The target is a DUF971 domain-containing protein from a Chloroflexota bacterium.

Target sequence: MSEERPRPVQIAVYRRSRVMRVGWSDEHESEHPWEHLRWNCPCAECQGEMGVPGRLRFTERLTEDQTSMVDAVEVGRYAVQPIWQDGHSTGIYSFDLLRRLCQCPECRSAAATGP

Starting binder sequence: QPPYEDDVVRYPLGSGPDDRDPDVRALIRQFRRDVRRASPAERRALRREFLRRLRAIRAARAAQ

In silico complex, binder last:
Amino acid sequence: MSEERPRPVQIAVYRRSRVMRVGWSDEHESEHPWEHLRWNCPCAECQGEMGVPGRLRFTERLTEDQTSMVDAVEVGRYAVQPIWQDGHSTGIYSFDLLRRLCQCPECRSAAATGP
Amino acid sequence: QPPYEDDVVRYPLGSGPDDRDPDVRALIRQFRRDVRRASPAERRALRREFLRRLRAIRAARAAQ
Repeated sequence: MSEERPRPVQIAVYRRSRVMRVGWSDEHESEHPWEHLRWNCPCAECQGEMGVPGRLRFTERLTEDQTSMVDAVEVGRYAVQPIWQDGHSTGIYSFDLLRRLCQCPECRSAAATGP
Repeated sequence: QPPYEDDVVRYPLGSGPDDRDPDVRALIRQFRRDVRRASPAERRALRREFLRRLRAIRAARAAQ
């Protein structure tokens, strides 16, 4: 069983800073810029599916509407579902994914897979 | 004087309708089991089906 898996305890969306922050049970706080979340949207449309490349492969830049988060919906303590200004809402970001996307120095060091 | 406040929206976790919905909890448990055993192609299909089923459960709840 998971013996020390951090659990999410809070989500806050900062509209002026355009970030989402997740507080965790191990007292870590991850920060997720909205644009970074949109570039890493896990849905089939963004990432592609059988024989069809995802839309992000054709994208040089994301528009302001594509990176404007107008709401966020919790999925049963499993995930967050952002609602974007452009109408996109197919991304279900598990909290495991959100923790892996954290770009803080500590999380970047852990992700570098050192010896 | 109080500090300047940004436009912050806080989402208290574990109190939403999905969290209390046994159909959503069961859907999540099944999906996590299926994804662990699935190939990459199967995982994409499982994610599409997960979203479809989640939307159906939410719609049924809203119609109550």

All structures and outcomes described here are computed, so a gain or loss of affinity is a prediction and not a measurement.

The first variant, R10H, alters a strand residue of the binder that only grazes target Q10, I11 and A12. Through this substitution, predicted affinity falls sharply relative to the starting design, which serves as the reference. No reliable bound arrangement emerges, and the arginine's faint contacts do not explain so large a loss.

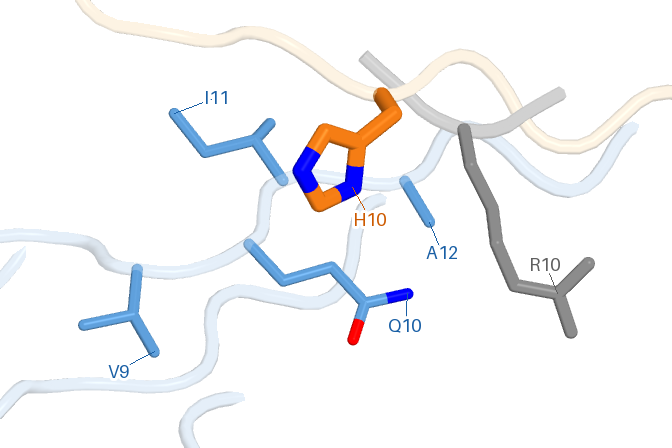
R10H beside target V9, Q10, I11 and A12, with the old side chain gray, the new one orange and target residues blue. Dashes in these pictures mark polar contacts in a single prediction; a bond that most other predictions lack is treated as absent in the text.

In V9L/R32N, the binder's strand residue V9 pairs backbone to backbone with target V13, while R32, in the first helix, rests on target Y78 near the like-charged R5. For this variant, computed affinity declines steeply, and its placement is uncertain. Leucine favors strands less than valine does, and asparagine may fall short of Y78, but the effects cannot be separated.

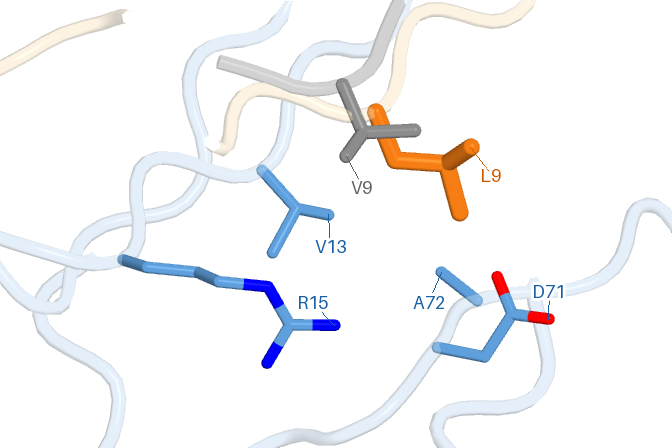
V9L with target V13, R15, D71 and A72.

D19E/R58M changes the binder's loop residue D19, salt-bridged to target R77, and R58 of the second helix, hydrogen-bonded to target Q81. The pair reduces predicted affinity and leaves the binding mode unresolved. Glutamate keeps the charge at greater length, whereas methionine cannot donate the arginine's hydrogen bond; either change could be responsible.

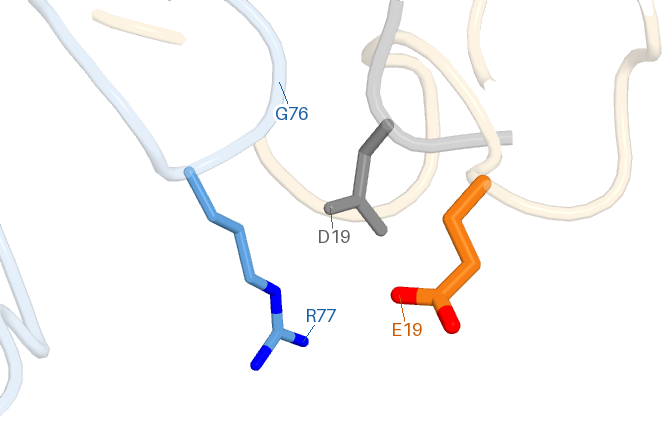
D19E, overlaid on the reference pose, with target G76 and R77.

V8I/Y11W involves two residues of the binder's strand. V8 lies against target Y14, and Y11 pairs with the backbone of target I11, packs against I11, V13 and A72, and hydrogen-bonds to D71 and the A72 backbone. The variant is expected to bind less strongly, and no dependable complex is obtained. Tryptophan's bulk and missing hydroxyl offer one explanation, although the isoleucine may contribute.

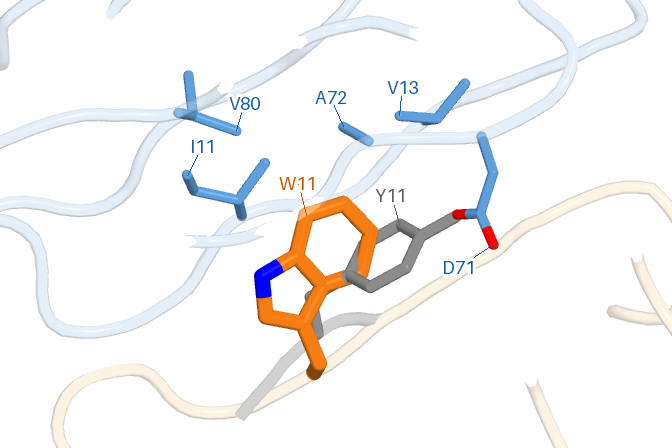
Y11W among target I11, V13, D71, A72 and V80.

D19A/R47F replaces the binder's salt-bridge partner for target R77, along with R47, a second-helix residue without a persistent target contact. With these substitutions, modelled affinity falls and the binder's position becomes uncertain. Alanine cannot form the salt bridge, which may matter in this pose, but the added aromatic ring could also be at fault.

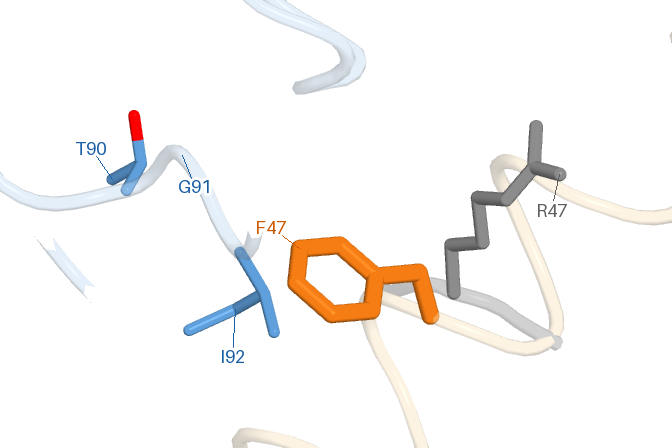
R47F, overlaid on the reference pose, near target T90, G91 and I92.

F31A shortens a side chain in the binder's first helix that leans on target Y78. For this variant, predicted affinity declines greatly, with no well-defined pose. A methyl group cannot fill the space of a phenyl ring, so packing is probably lost against the target and perhaps between the binder's own helices.

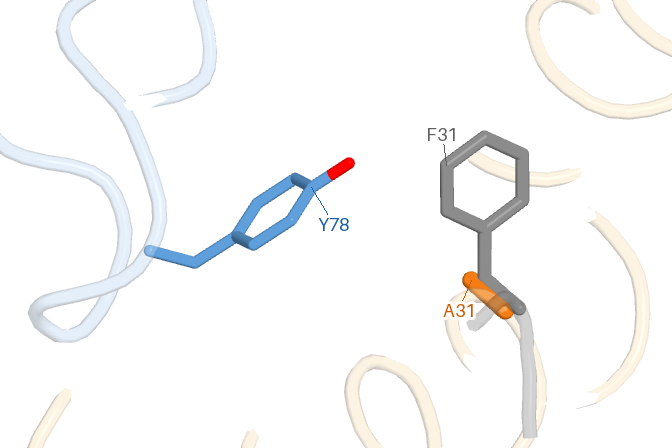
F31A, overlaid on the reference pose, with target Y78.

R32H/F50Y alters binder R32, which touches target Y78, and F50, which packs against target V75 from the second helix. The combination strongly reduces computed affinity and gives no trustworthy placement. Histidine lacks the reach of arginine, and tyrosine brings a hydroxyl to a nonpolar contact, though neither is tested alone.

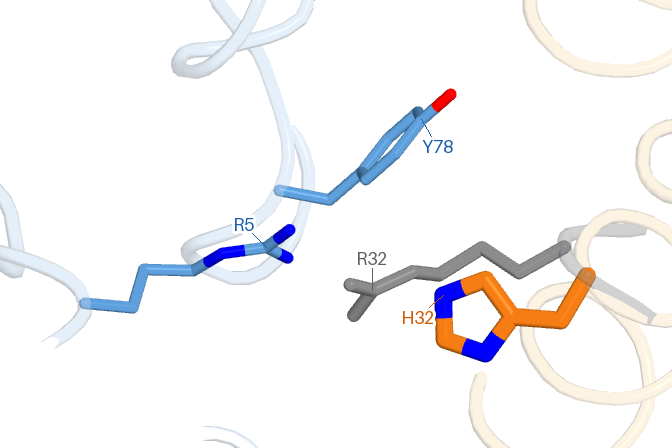
R32H, overlaid on the reference pose, with target R5 and Y78.

V9T/L13P changes binder V9, paired with target V13, and the loop residue L13, which contacts target P8, V9, Q10, I11 and E74. The variant is predicted to bind more strongly and becomes the reference. Binder T9 keeps the backbone pairing and adds a hydrogen bond to target R15, while P13 packs against target P8 and V9. Threonine offers a hydroxyl on a strand-favoring branched side chain, and proline may stiffen the loop, so either could help.

The pose also shifts. Binder Y11 now packs against target D71, and D19 leaves target R77 to pair with the backbone of E74 and touch V75. Binder I28 loses its contact with target V75.

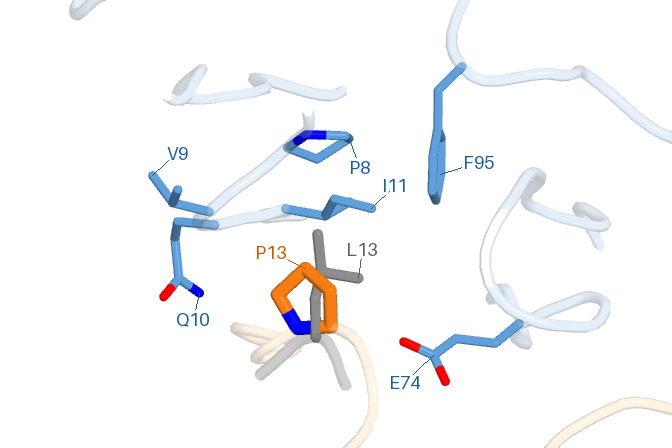
L13P with target P8, V9, Q10, I11, E74 and F95.

F50L/L51F exchanges neighbors in the binder's second helix, where F50 now rests on target V70 and I83, and L51 on target V70 and D71. Through this exchange, predicted affinity falls steeply and the pose loses definition. Since the composition is unchanged, the surface around target V70 appears to require particular shapes as well as hydrophobicity.

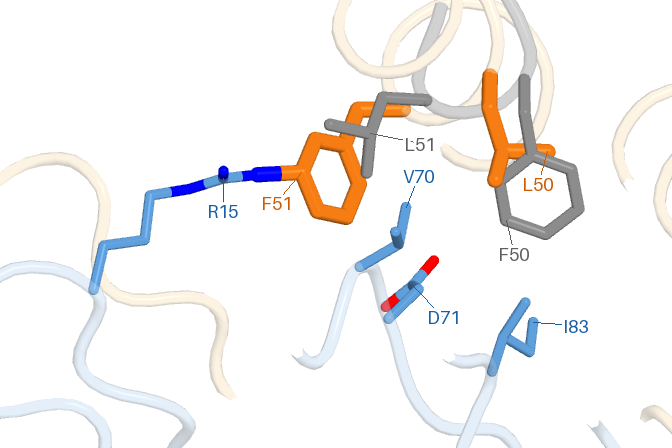
F50L/L51F against target R15, V70, D71 and I83.

E5M/L51F combines a change at binder E5, a loop residue touching target R16, with one at L51, against target V70 and D71. For this variant, modelled affinity declines sharply, without a credible bound arrangement. The recurrence of L51F suggests that the ring fits poorly, although removing an acid beside target R16 could also be costly.

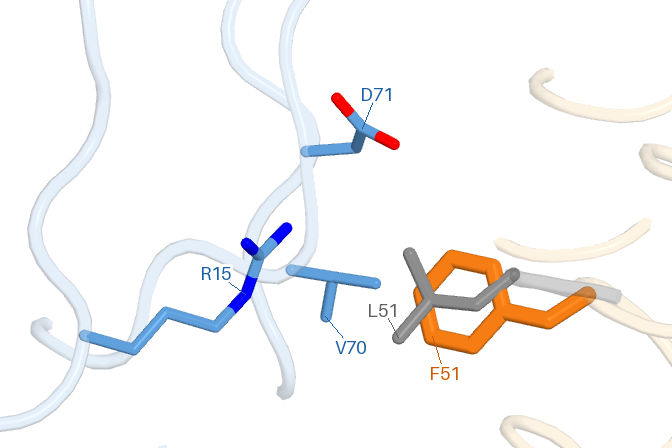
L51F, overlaid on the reference pose, with target R15, V70 and D71.

D7N/F50Y affects the binder's loop residue D7, which packs against target R15 and pairs with its backbone, and F50, seated on target V70 and I83. These substitutions greatly reduce predicted affinity, and the complex is poorly determined. Asparagine removes a negative charge beside an arginine, and tyrosine again adds polarity to a hydrophobic contact, so the cause remains ambiguous.

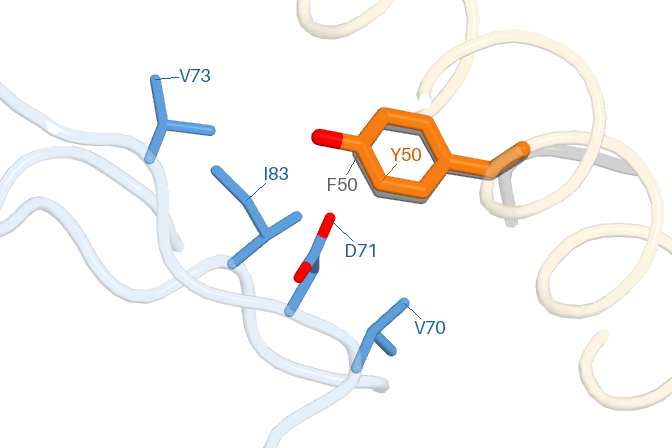
F50Y with target V70, D71, V73 and I83.

R32Q replaces a binder arginine that, in the shifted pose, lies against target G87. The variant is expected to bind less strongly and has no settled placement. Together with the earlier asparagine and histidine variants, this suggests that arginine's length or charge is useful here.

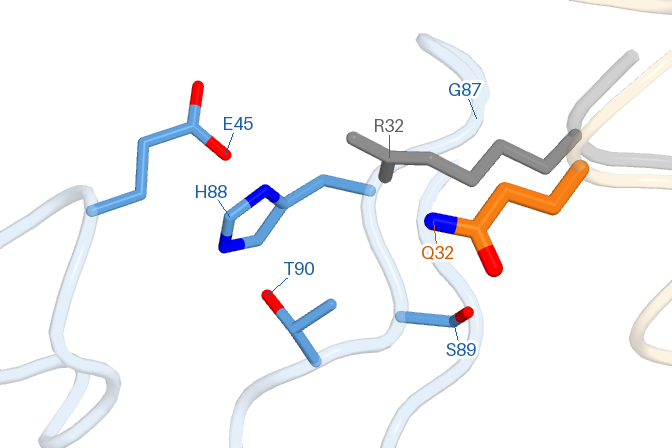
R32Q near target E45, G87, H88, S89 and T90.

D19H changes the binder loop residue that pairs with the backbone of target E74 and touches V75. Through this substitution, predicted affinity rises markedly, and the variant becomes the reference. Histidine keeps the same contacts, while binder Y4 gains packing against target R16. The contacts do little to explain the size of the gain. With the bridge to target R77 already gone, a compact, largely neutral ring may suit the surroundings of E74 and V75 better than a carboxylate.

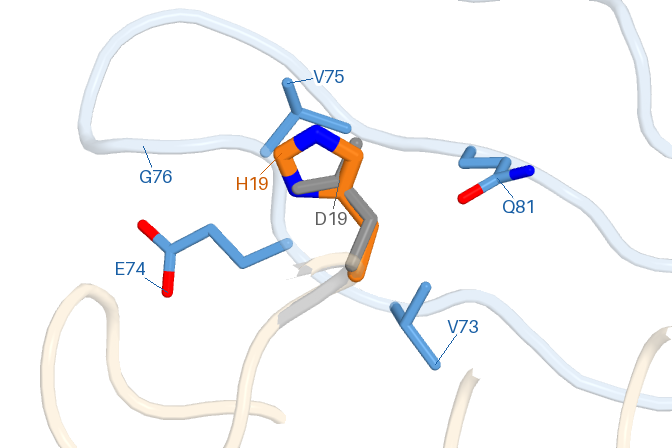
D19H with target V73, E74, V75, G76 and Q81.

D7N/D18M alters two acidic loop residues of the binder: D7, now salt-bridged as well as backbone-paired to target R15, and D18, which touches target E74. For this variant, computed affinity declines greatly. Binder N7 retains the pairing but loses the salt bridge, and M18 contacts target V73 instead. Binder P13 also leaves target P8, and G14 loses its hydrogen bond to target E74. Both the missing charge and a displaced loop may contribute.

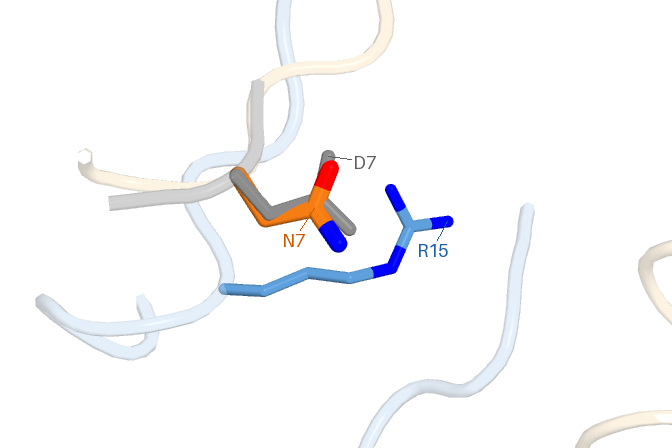
D7N beside target R15.

T9N/H19Y replaces binder T9, which pairs with target V13 and hydrogen-bonds to R15, and H19, which lies along target E74 and V75. The combination reduces predicted affinity. Binder Y19 preserves the histidine's contacts, but N9 hydrogen-bonds to target D71 in place of R15, and binder Y11 loses its contacts with target V13 and D71. Asparagine may compete with Y11 for D71, although an effect of the larger ring at position 19 cannot be excluded.

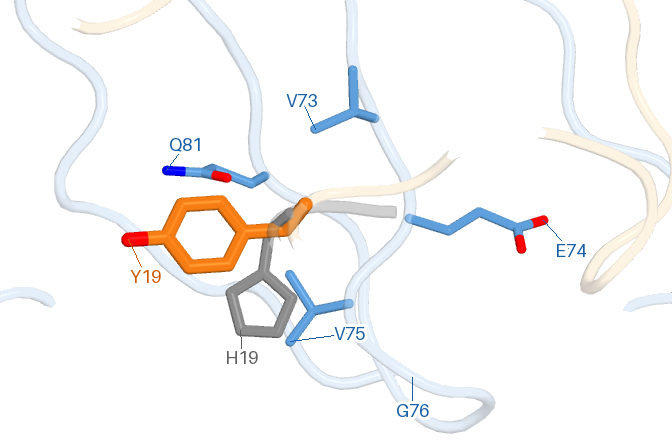
H19Y with target V73, E74, V75, G76 and Q81.

R47E reverses the charge of a binder residue that now packs against target V70, close to the positively charged R15. The variant is predicted to bind far less strongly. The pose moves, leaving E47 only brushing target P42. Binder G16 gains a hydrogen bond to target E74 and I28 meets target G76 and Y78, but binder Y4, T9 and Y11 lose contacts with target R16, R15 and D71, respectively. Arginine's fit against V70 apparently outweighs any repulsion from R15.

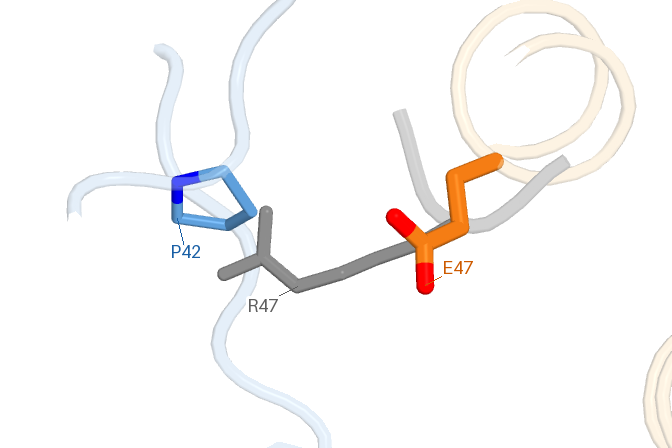
R47E near target P42, with the previous binder overlaid on the new pose.

H19K places a flexible, positive side chain where the binder's histidine meets target E74 and V75. With this substitution, modelled affinity falls sharply. Lysine keeps those contacts and reaches target Q81, while binder P17, D18 and V24 gain contacts with target E74, G76 and V73, respectively. However, binder Y11 leaves target A72 and D18 stops packing against target E74. The loop seems to rearrange unfavorably, which suggests that histidine contributes through its shape as well as by replacing an acid.

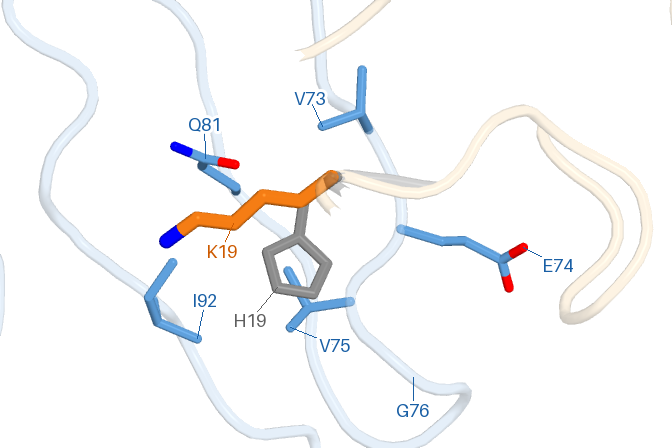
H19K with target V73, E74, V75, G76, Q81 and I92.

V8F/R20K changes binder V8, which rests on target Y14, and R20, a loop residue with no lasting target contact. For this variant, predicted affinity improves, and it becomes the reference. Binder F8 stays on Y14, while K20 remains unengaged. Binder T9 and R10 gain packing against target D71 and A12, respectively, and R47 hydrogen-bonds to the backbone of target M69. In exchange, binder Y4 leaves target R16, and Y11 loses its packing on target V13 and its hydrogen bond to D71. Broader aromatic contact with Y14 is a plausible cause, but V8F is not tested alone.

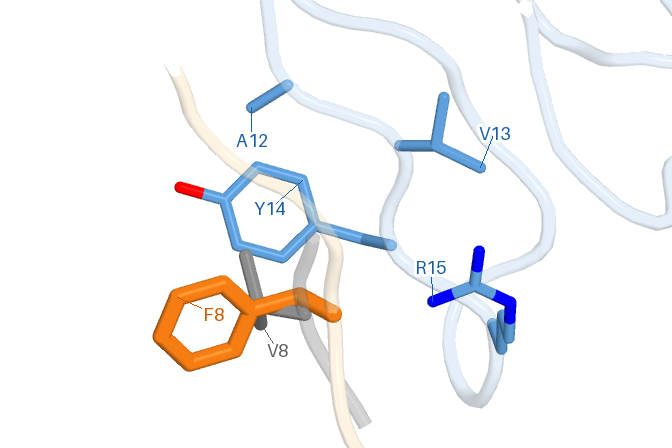
V8F with target A12, V13, Y14 and R15.

D18G/V35Y alters binder D18, against target E74, and V35, a first-helix residue touching target D86. The pair greatly reduces computed affinity, and no reliable pose remains. Glycine may loosen the loop, and tyrosine may crowd the target near D86; their separate effects are unknown.

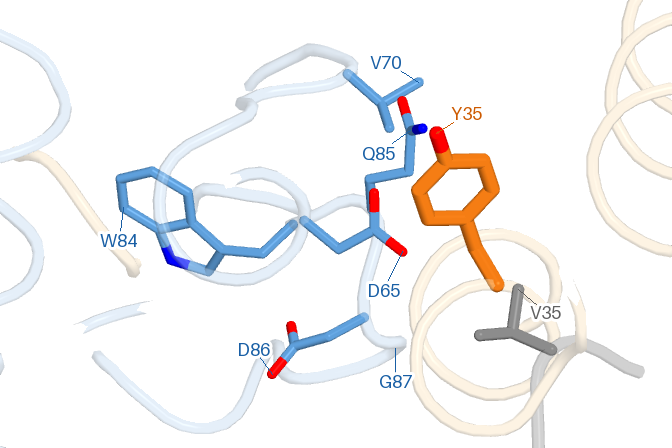
V35Y, overlaid on the reference pose, near target D65, V70, W84, Q85, D86 and G87.

The best design overall therefore carries V8F/V9T/L13P/D19H/R20K. Its interface is modelled with confidence, and its predicted affinity is far above that of the starting design.

Final binder sequence: QPPYEDDFTRYPPGSGPDHKDPDVRALIRQFRRDVRRASPAERRALRREFLRRLRAIRAARAAQ

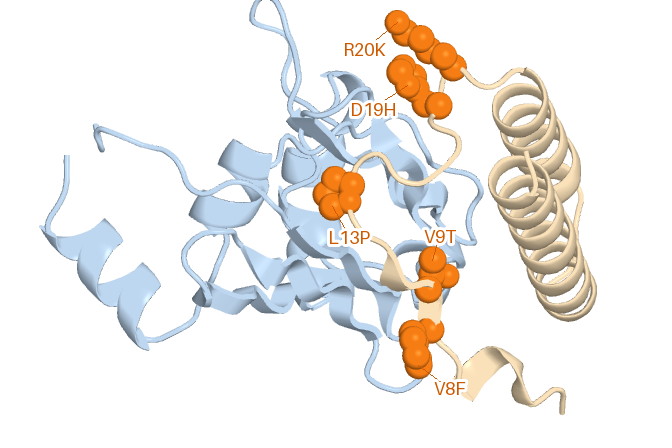
The final complex, with the target pale blue, the binder pale orange and side chains that differ from the start shown as orange spheres.

For this target, the predictions favor a binder strand that pairs with the backbone of target I11, V13 and R15. Along it, the preferred binder residues are an acid at position 7 for target R15, an aromatic ring at 8 for Y14, a branched hydroxyl side chain at 9 for R15 and D71, arginine at 10 over Q10 and A12, and tyrosine at 11 against I11 and E74. In the following loop, they favor proline at 13 against target P8, V9 and I11, aspartate at 18, and histidine at 19 along target E74 and V75.

On the helices, the predictions favor closely fitted hydrophobic side chains: binder F31 and F50 over target V70 and I83, and L51 beside V70 and D71. Binder arginines border this patch, with R32 reaching target G87 and S89, R47 reaching M69, V70 and Q85, and R58 bridging to D71.

The clearest changes to avoid, each predicted to weaken binding on its own, are histidine at binder position 10, lysine at 19, alanine at 31, glutamine at 32 and glutamate at 47. Neutralizing binder D7, replacing D18, or altering the size or polarity of V35, F50 and L51 also appears unfavorable, although that evidence comes only from paired substitutions.